# Fitting a nanobody to 6-carboxy-5,6,7,8-tetrahydropterin synthase

A tyrosine on a loop of bacterial 6-carboxy-5,6,7,8-tetrahydropterin synthase sits among side chains from all three binding loops (CDRs) of our binder, a nanobody. The structures and outcomes that follow are model predictions, untested by experiment.

The target: MYEVIITQPFVAAHRLKLYDGEWEPLHGHNWKVEVRLAGKDLDRIEVLIDFLEVKKELQAFLKEIDYTYLNENLKLEGRNPSAEVVAHWLFQNMKGKIQHPVARVTKVTVWETDDCAASYAEA

The starting nanobody: QVQLQESGGGLVQAGGSLRLSCAASGRTSSTLAMGWFRQAPGKEREFVTAIKLSDGSANYADSVKGRFTISRDNAKNTAYLQMNSLKPEDTAVYYCAGFVQNPYDKSDIDFYWGQGTQVTVSS

Numbering runs sequentially along each chain, without an antibody scheme. That tyrosine is the target's Y67, and nearby the binder's CDR3 runs along the target strand from H27 to N30. Each trial makes a substitution in the baseline, the best design so far.

## 1. D108Y

What happens to affinity when D108Y enters the binder's CDR3? Predicted affinity rises. The aspartate hydrogen-bonds to the target's H29, whereas tyrosine lies against H27, H29 and T113, and the binder's S107 gains a backbone hydrogen bond to H29. A broad ring probably covers these histidines better than a small charged group. D108Y joins the baseline.

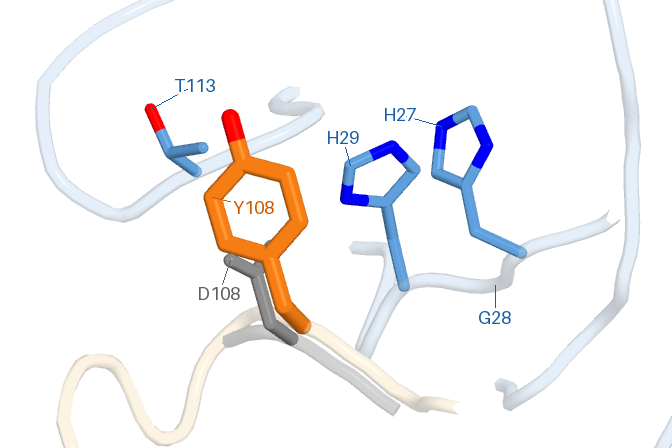
D108Y beside H27, H29 and T113, with the old side chain gray, the new one orange and target residues blue. Dashes in these pictures mark polar contacts in a single prediction; the description keeps to bonds found in a majority of the models.

## 2. F99Q

If the baseline acquires F99Q, which way does binding move? Sharply downward, the model predicts. This CDR3 phenylalanine rests against the target's Y67, and with glutamine no reliable complex emerges. A flexible polar amide is presumably a poor replacement for ring-to-ring contact. F99 stays.

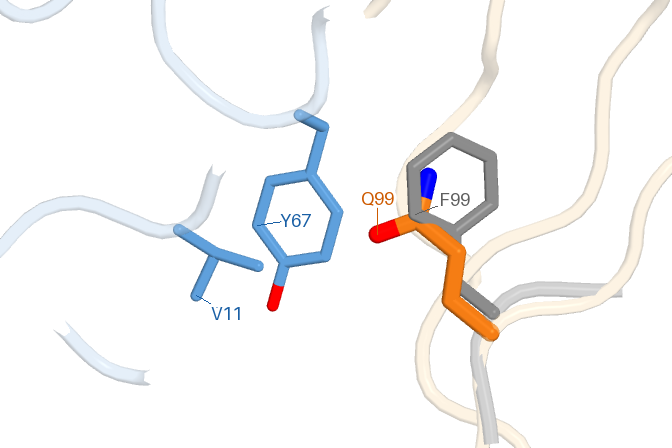
F99Q with the target's V11 and Y67.

## 3. N59A

Does N59A, in CDR2, favour or disfavour binding? It is predicted to disfavour it. Asparagine hydrogen-bonds to the target backbone at K63 and D66, where a helix gives way to a loop, and touches E64 and T68. Alanine only grazes D66 and T68. The lost hydrogen bonds likely explain the decline, and we keep N59.

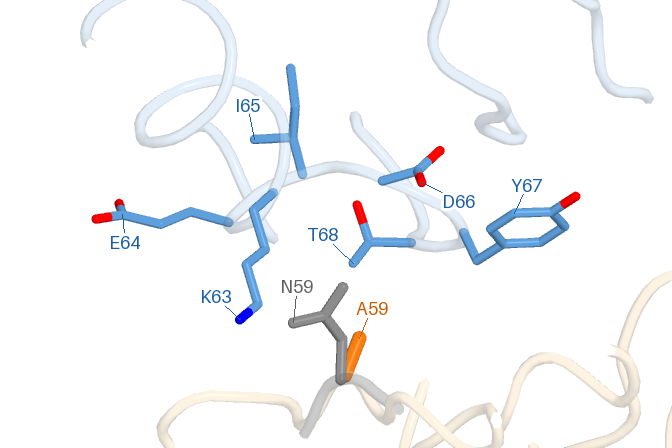
N59A beside the target stretch from K63 to T68.

## 4. F111L

Would you say F111L makes a better or a worse binder? A better one, by prediction. The CDR3 phenylalanine touches the target's A13, L26 and H27, and leucine keeps L26 and H27. The binder's I109 gains contact with N30, while its F37 loses L26 and its N59 loses E64. These contacts do not readily explain the gain, though a smaller side chain may let the loop settle. F111L is carried forward.

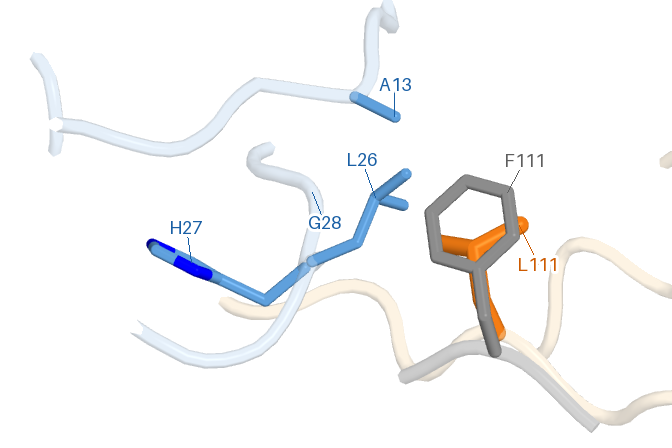
F111L with the target's A13, L26, H27 and G28.

## 5. F99W

Does F99W make the binder stick better? Yes, modelled binding improves. Where phenylalanine meets only the target's Y67, tryptophan also reaches T68 and the strand residues V11, A12 and A13. Its larger ring system seems to fill the space between loop and strand. The binder's D62 also forms a salt bridge with the target's K75. The baseline is now D108Y+F111L+F99W.

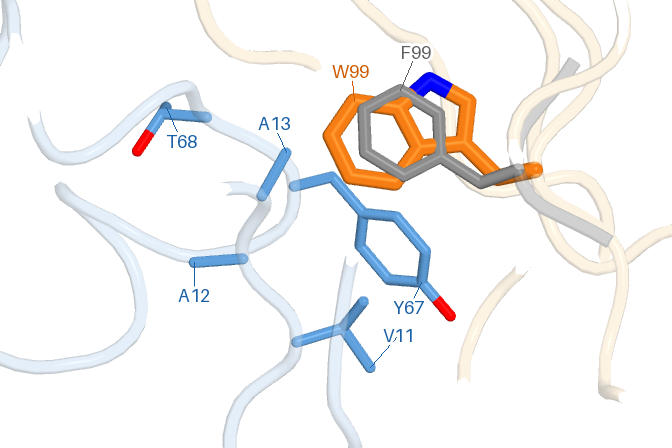
F99W among the target's V11, A12, A13, Y67 and T68.

## 6. N59W

Does N59W raise, lower or preserve binding? It greatly lowers predicted binding, and the model cannot place the binder with confidence. Tryptophan probably cannot fit where asparagine's compact amide bonds to the target backbone at K63 and D66. N59 remains.

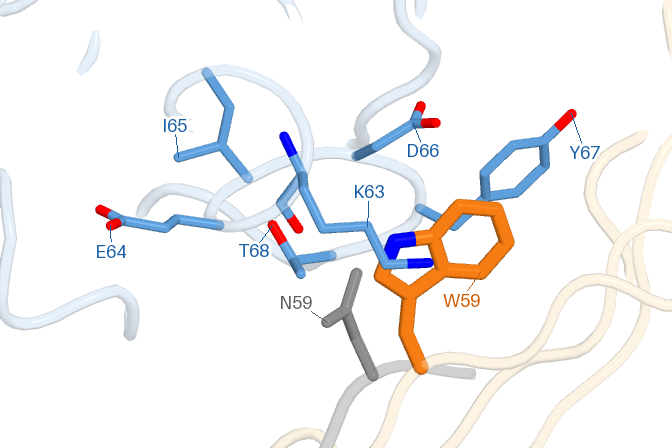
N59W alongside target residues K63 to T68.

## 7. W99M

What becomes of affinity with W99M? Computed affinity falls steeply. Methionine keeps the target's Y67 but gives up V11, A12, A13 and T68. The binder's L111 and W113 pick up contacts, while F47 loses Y67 and the D62 salt bridge disappears. Taken with the glutamine result, this suggests that position 99 needs a flat aromatic ring, beyond simple hydrophobicity. We keep W99.

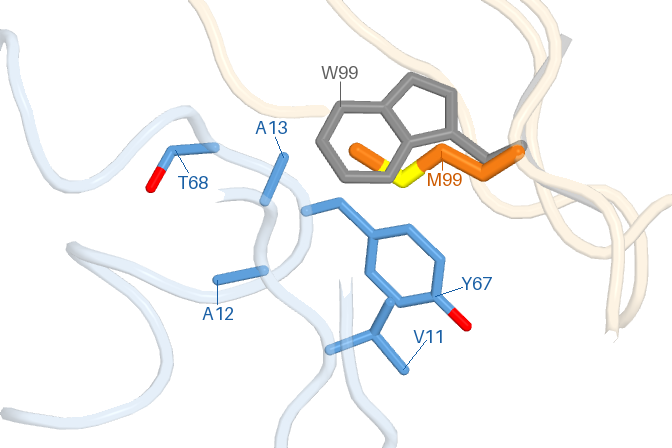
W99M with the target's V11 to A13, Y67 and T68.

## 8. Y108F

Suppose the baseline takes Y108F: where does binding go? Probably nowhere, as the prediction is about flat. Phenylalanine meets the target's H27, H29 and T113 just as tyrosine does, so the ring appears to matter and the hydroxyl very little. The baseline retains Y108.

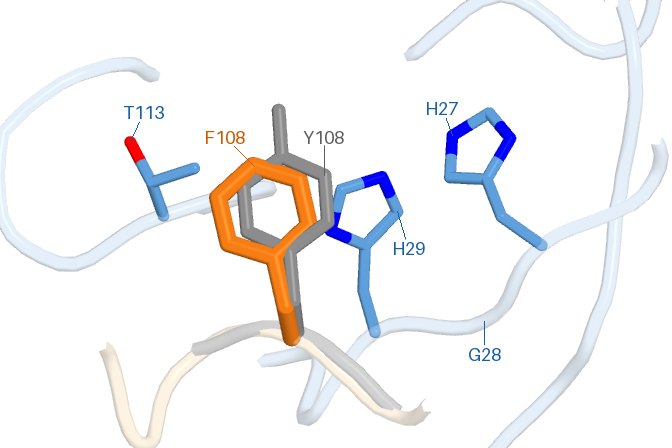
Y108F next to the target's H27, H29 and T113.

## 9. N59K

Is N59K favourable or unfavourable for binding? Strongly unfavourable in the model, which finds no dependable arrangement of the pair. The target's acidic E64 and D66 are close, but a long, charged lysine is unlikely to reproduce asparagine's short reach to the backbone. Alanine, tryptophan and lysine all point to a need for that particular geometry, and N59 stays.

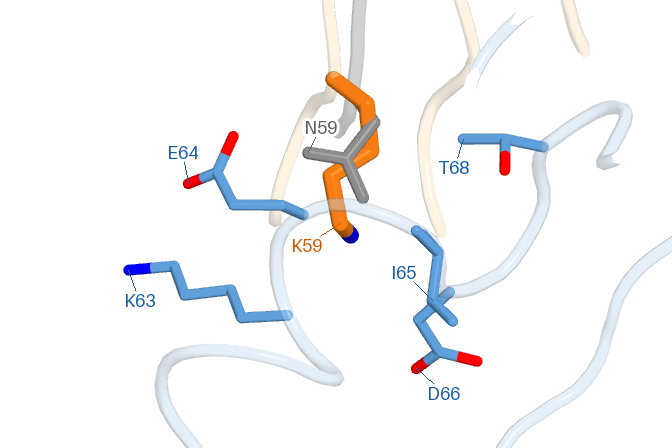
N59K near the target's K63, E64, D66 and T68.

## 10. I109S

Is the binder better or worse with I109S? Far worse, by prediction, with no trustworthy docking. This CDR3 isoleucine lies along the target's G28, H29 and N30, and its backbone hydrogen-bonds to that of G28. Serine could make the same bond in principle, so the missing nonpolar side chain is the likely cause. I109 is retained.

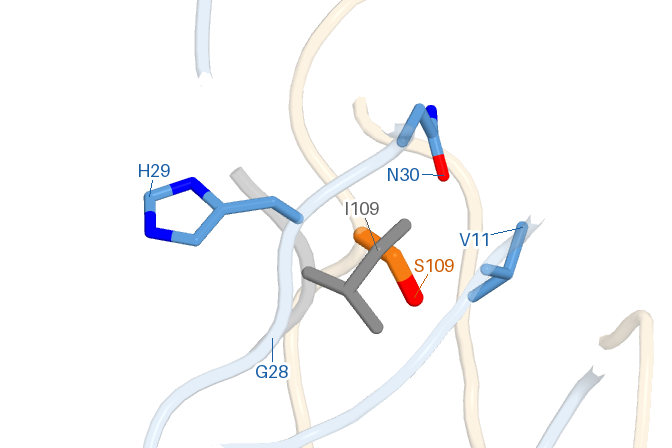
I109S with the target's V11 and G28 to N30.

## 11. I109H

Does I109H tighten the binder's hold? No, expected binding is much worse, and the binder's placement is again uncertain. Histidine has more bulk than serine, but its flat, polar ring probably cannot match isoleucine's fit along the target's G28 to N30. The baseline is unchanged.

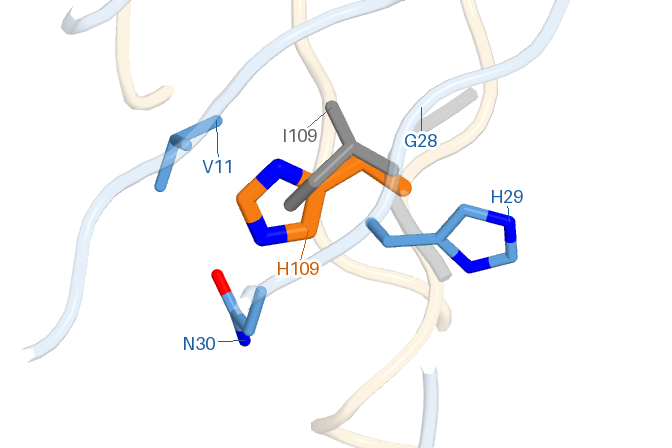
I109H beside the target's V11, G28, H29 and N30.

## 12. L32E

Will L32E, in CDR1, raise, lower or preserve binding? It roughly preserves predicted binding. Glutamate touches the target's Y67 as leucine does, and adds a hydrogen bond to it. The binder's Q101 gains a hydrogen bond to N30, while its D62 loses the bridge to K75. The gains may be offset by that loss or by the cost of taking a charge out of water. We keep L32.

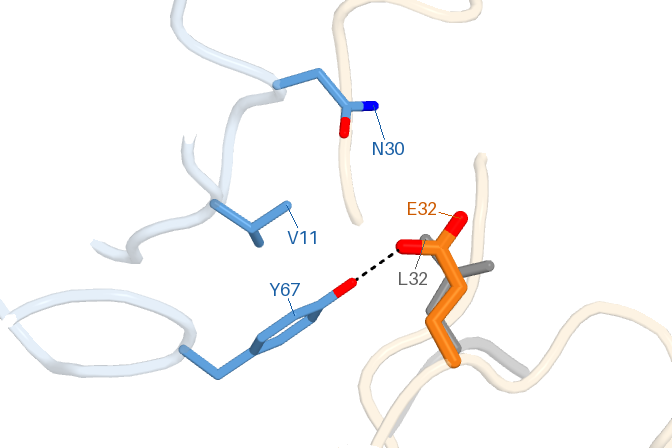
L32E with the target's V11, N30 and Y67.

## 13. K52H

How does affinity respond to K52H in CDR2? Modelled affinity falls. Lysine forms a salt bridge with the target's D66 and leans against Y67, but histidine keeps only the Y67 contact. Shorter and mostly uncharged, it is probably a poor partner for the aspartate. The D62 bridge also goes, though the previous trial suggests that this alone need not matter. K52 stays.

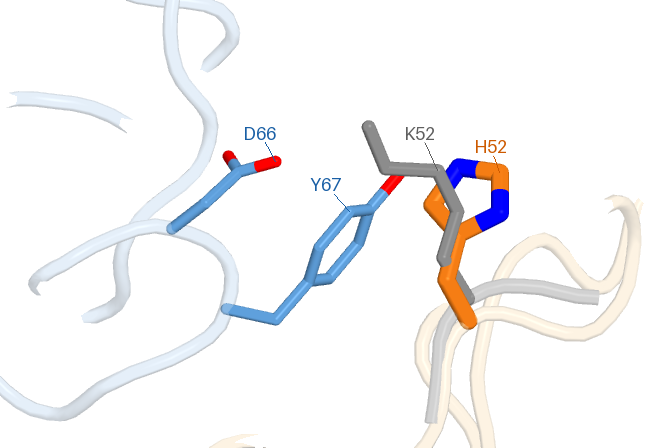
K52H next to the target's D66 and Y67.

## 14. A33F

If CDR1 acquires A33F, which direction does binding take? Steeply downward in the prediction, with no convincing bound structure. Alanine's methyl group already touches the target's Y67, so a phenyl ring likely has no room. A33 remains.

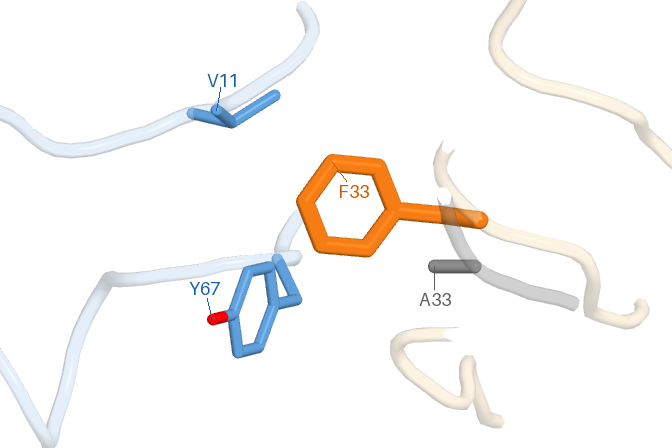
A33F with the target's V11 and Y67.

## 15. I109F

Does I109F help or hinder binding? It is computed to hinder it severely, leaving the complex unresolved. Phenylalanine is hydrophobic like isoleucine, yet it does not substitute along the target's G28 to N30. With serine and histidine, this suggests that the position needs a branched aliphatic shape. We keep I109.

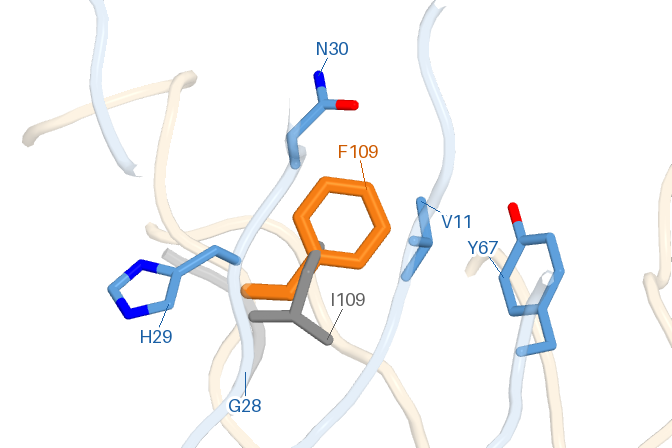
I109F among the target's V11, G28 to N30 and Y67.

## 16. S107L

Does S107L, in CDR3, give a better or a worse binder? A much worse one, the model predicts. Leucine keeps serine's backbone pairing with the target's N30 and its contact with T113, and also reaches D114. However, the hydrogen bond to H29 is lost, as is the binder's D62 bridge to K75. A bulky nonpolar group beside an aspartate may also be costly. S107 stays.

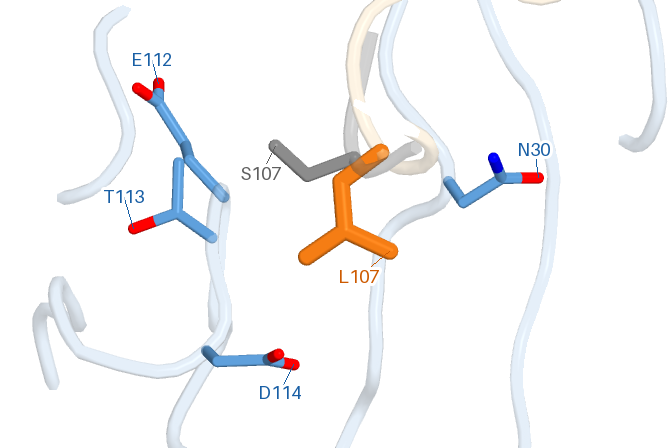
S107L with the target's N30, E112, T113 and D114.

## The resulting design

The best design is D108Y+F111L+F99W, predicted to bind far better than the start and modelled with a confident interface.

Its sequence: QVQLQESGGGLVQAGGSLRLSCAASGRTSSTLAMGWFRQAPGKEREFVTAIKLSDGSANYADSVKGRFTISRDNAKNTAYLQMNSLKPEDTAVYYCAGWVQNPYDKSYIDLYWGQGTQVTVSS

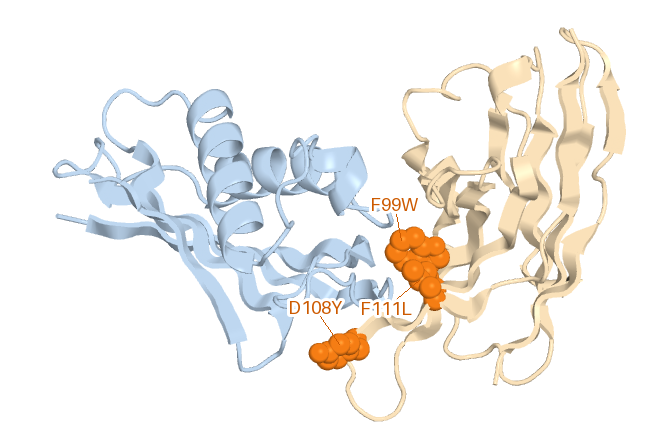
The final complex, with the target pale blue, the binder pale orange and the side chains that differ from the start as orange spheres.

## What this target wants

Around the target's Y67, the predictions favour an aromatic at binder position 99, especially tryptophan, which spans across to V11, A12 and A13. They favour small alanine at 33, lysine at 52 to pair with D66, and asparagine at 59 to bond with the target backbone. Position 32 accepts leucine or glutamate.

Along the target strand from H27 to N30, they favour backbone pairing through the binder's S107 and I109, with serine and isoleucine kept as the side chains. Position 108 suits tyrosine or phenylalanine over the histidines, and 111 suits leucine against L26. The binder's framework also contributes, with F37 and F47 against Y69 and E44 paired with R15, though no trial varies these.

The predictions argue against bulk at 33, 59 or 107, against losing the ring at 99, the charge at 52 or the amide at 59, and against polar or aromatic replacements at 109.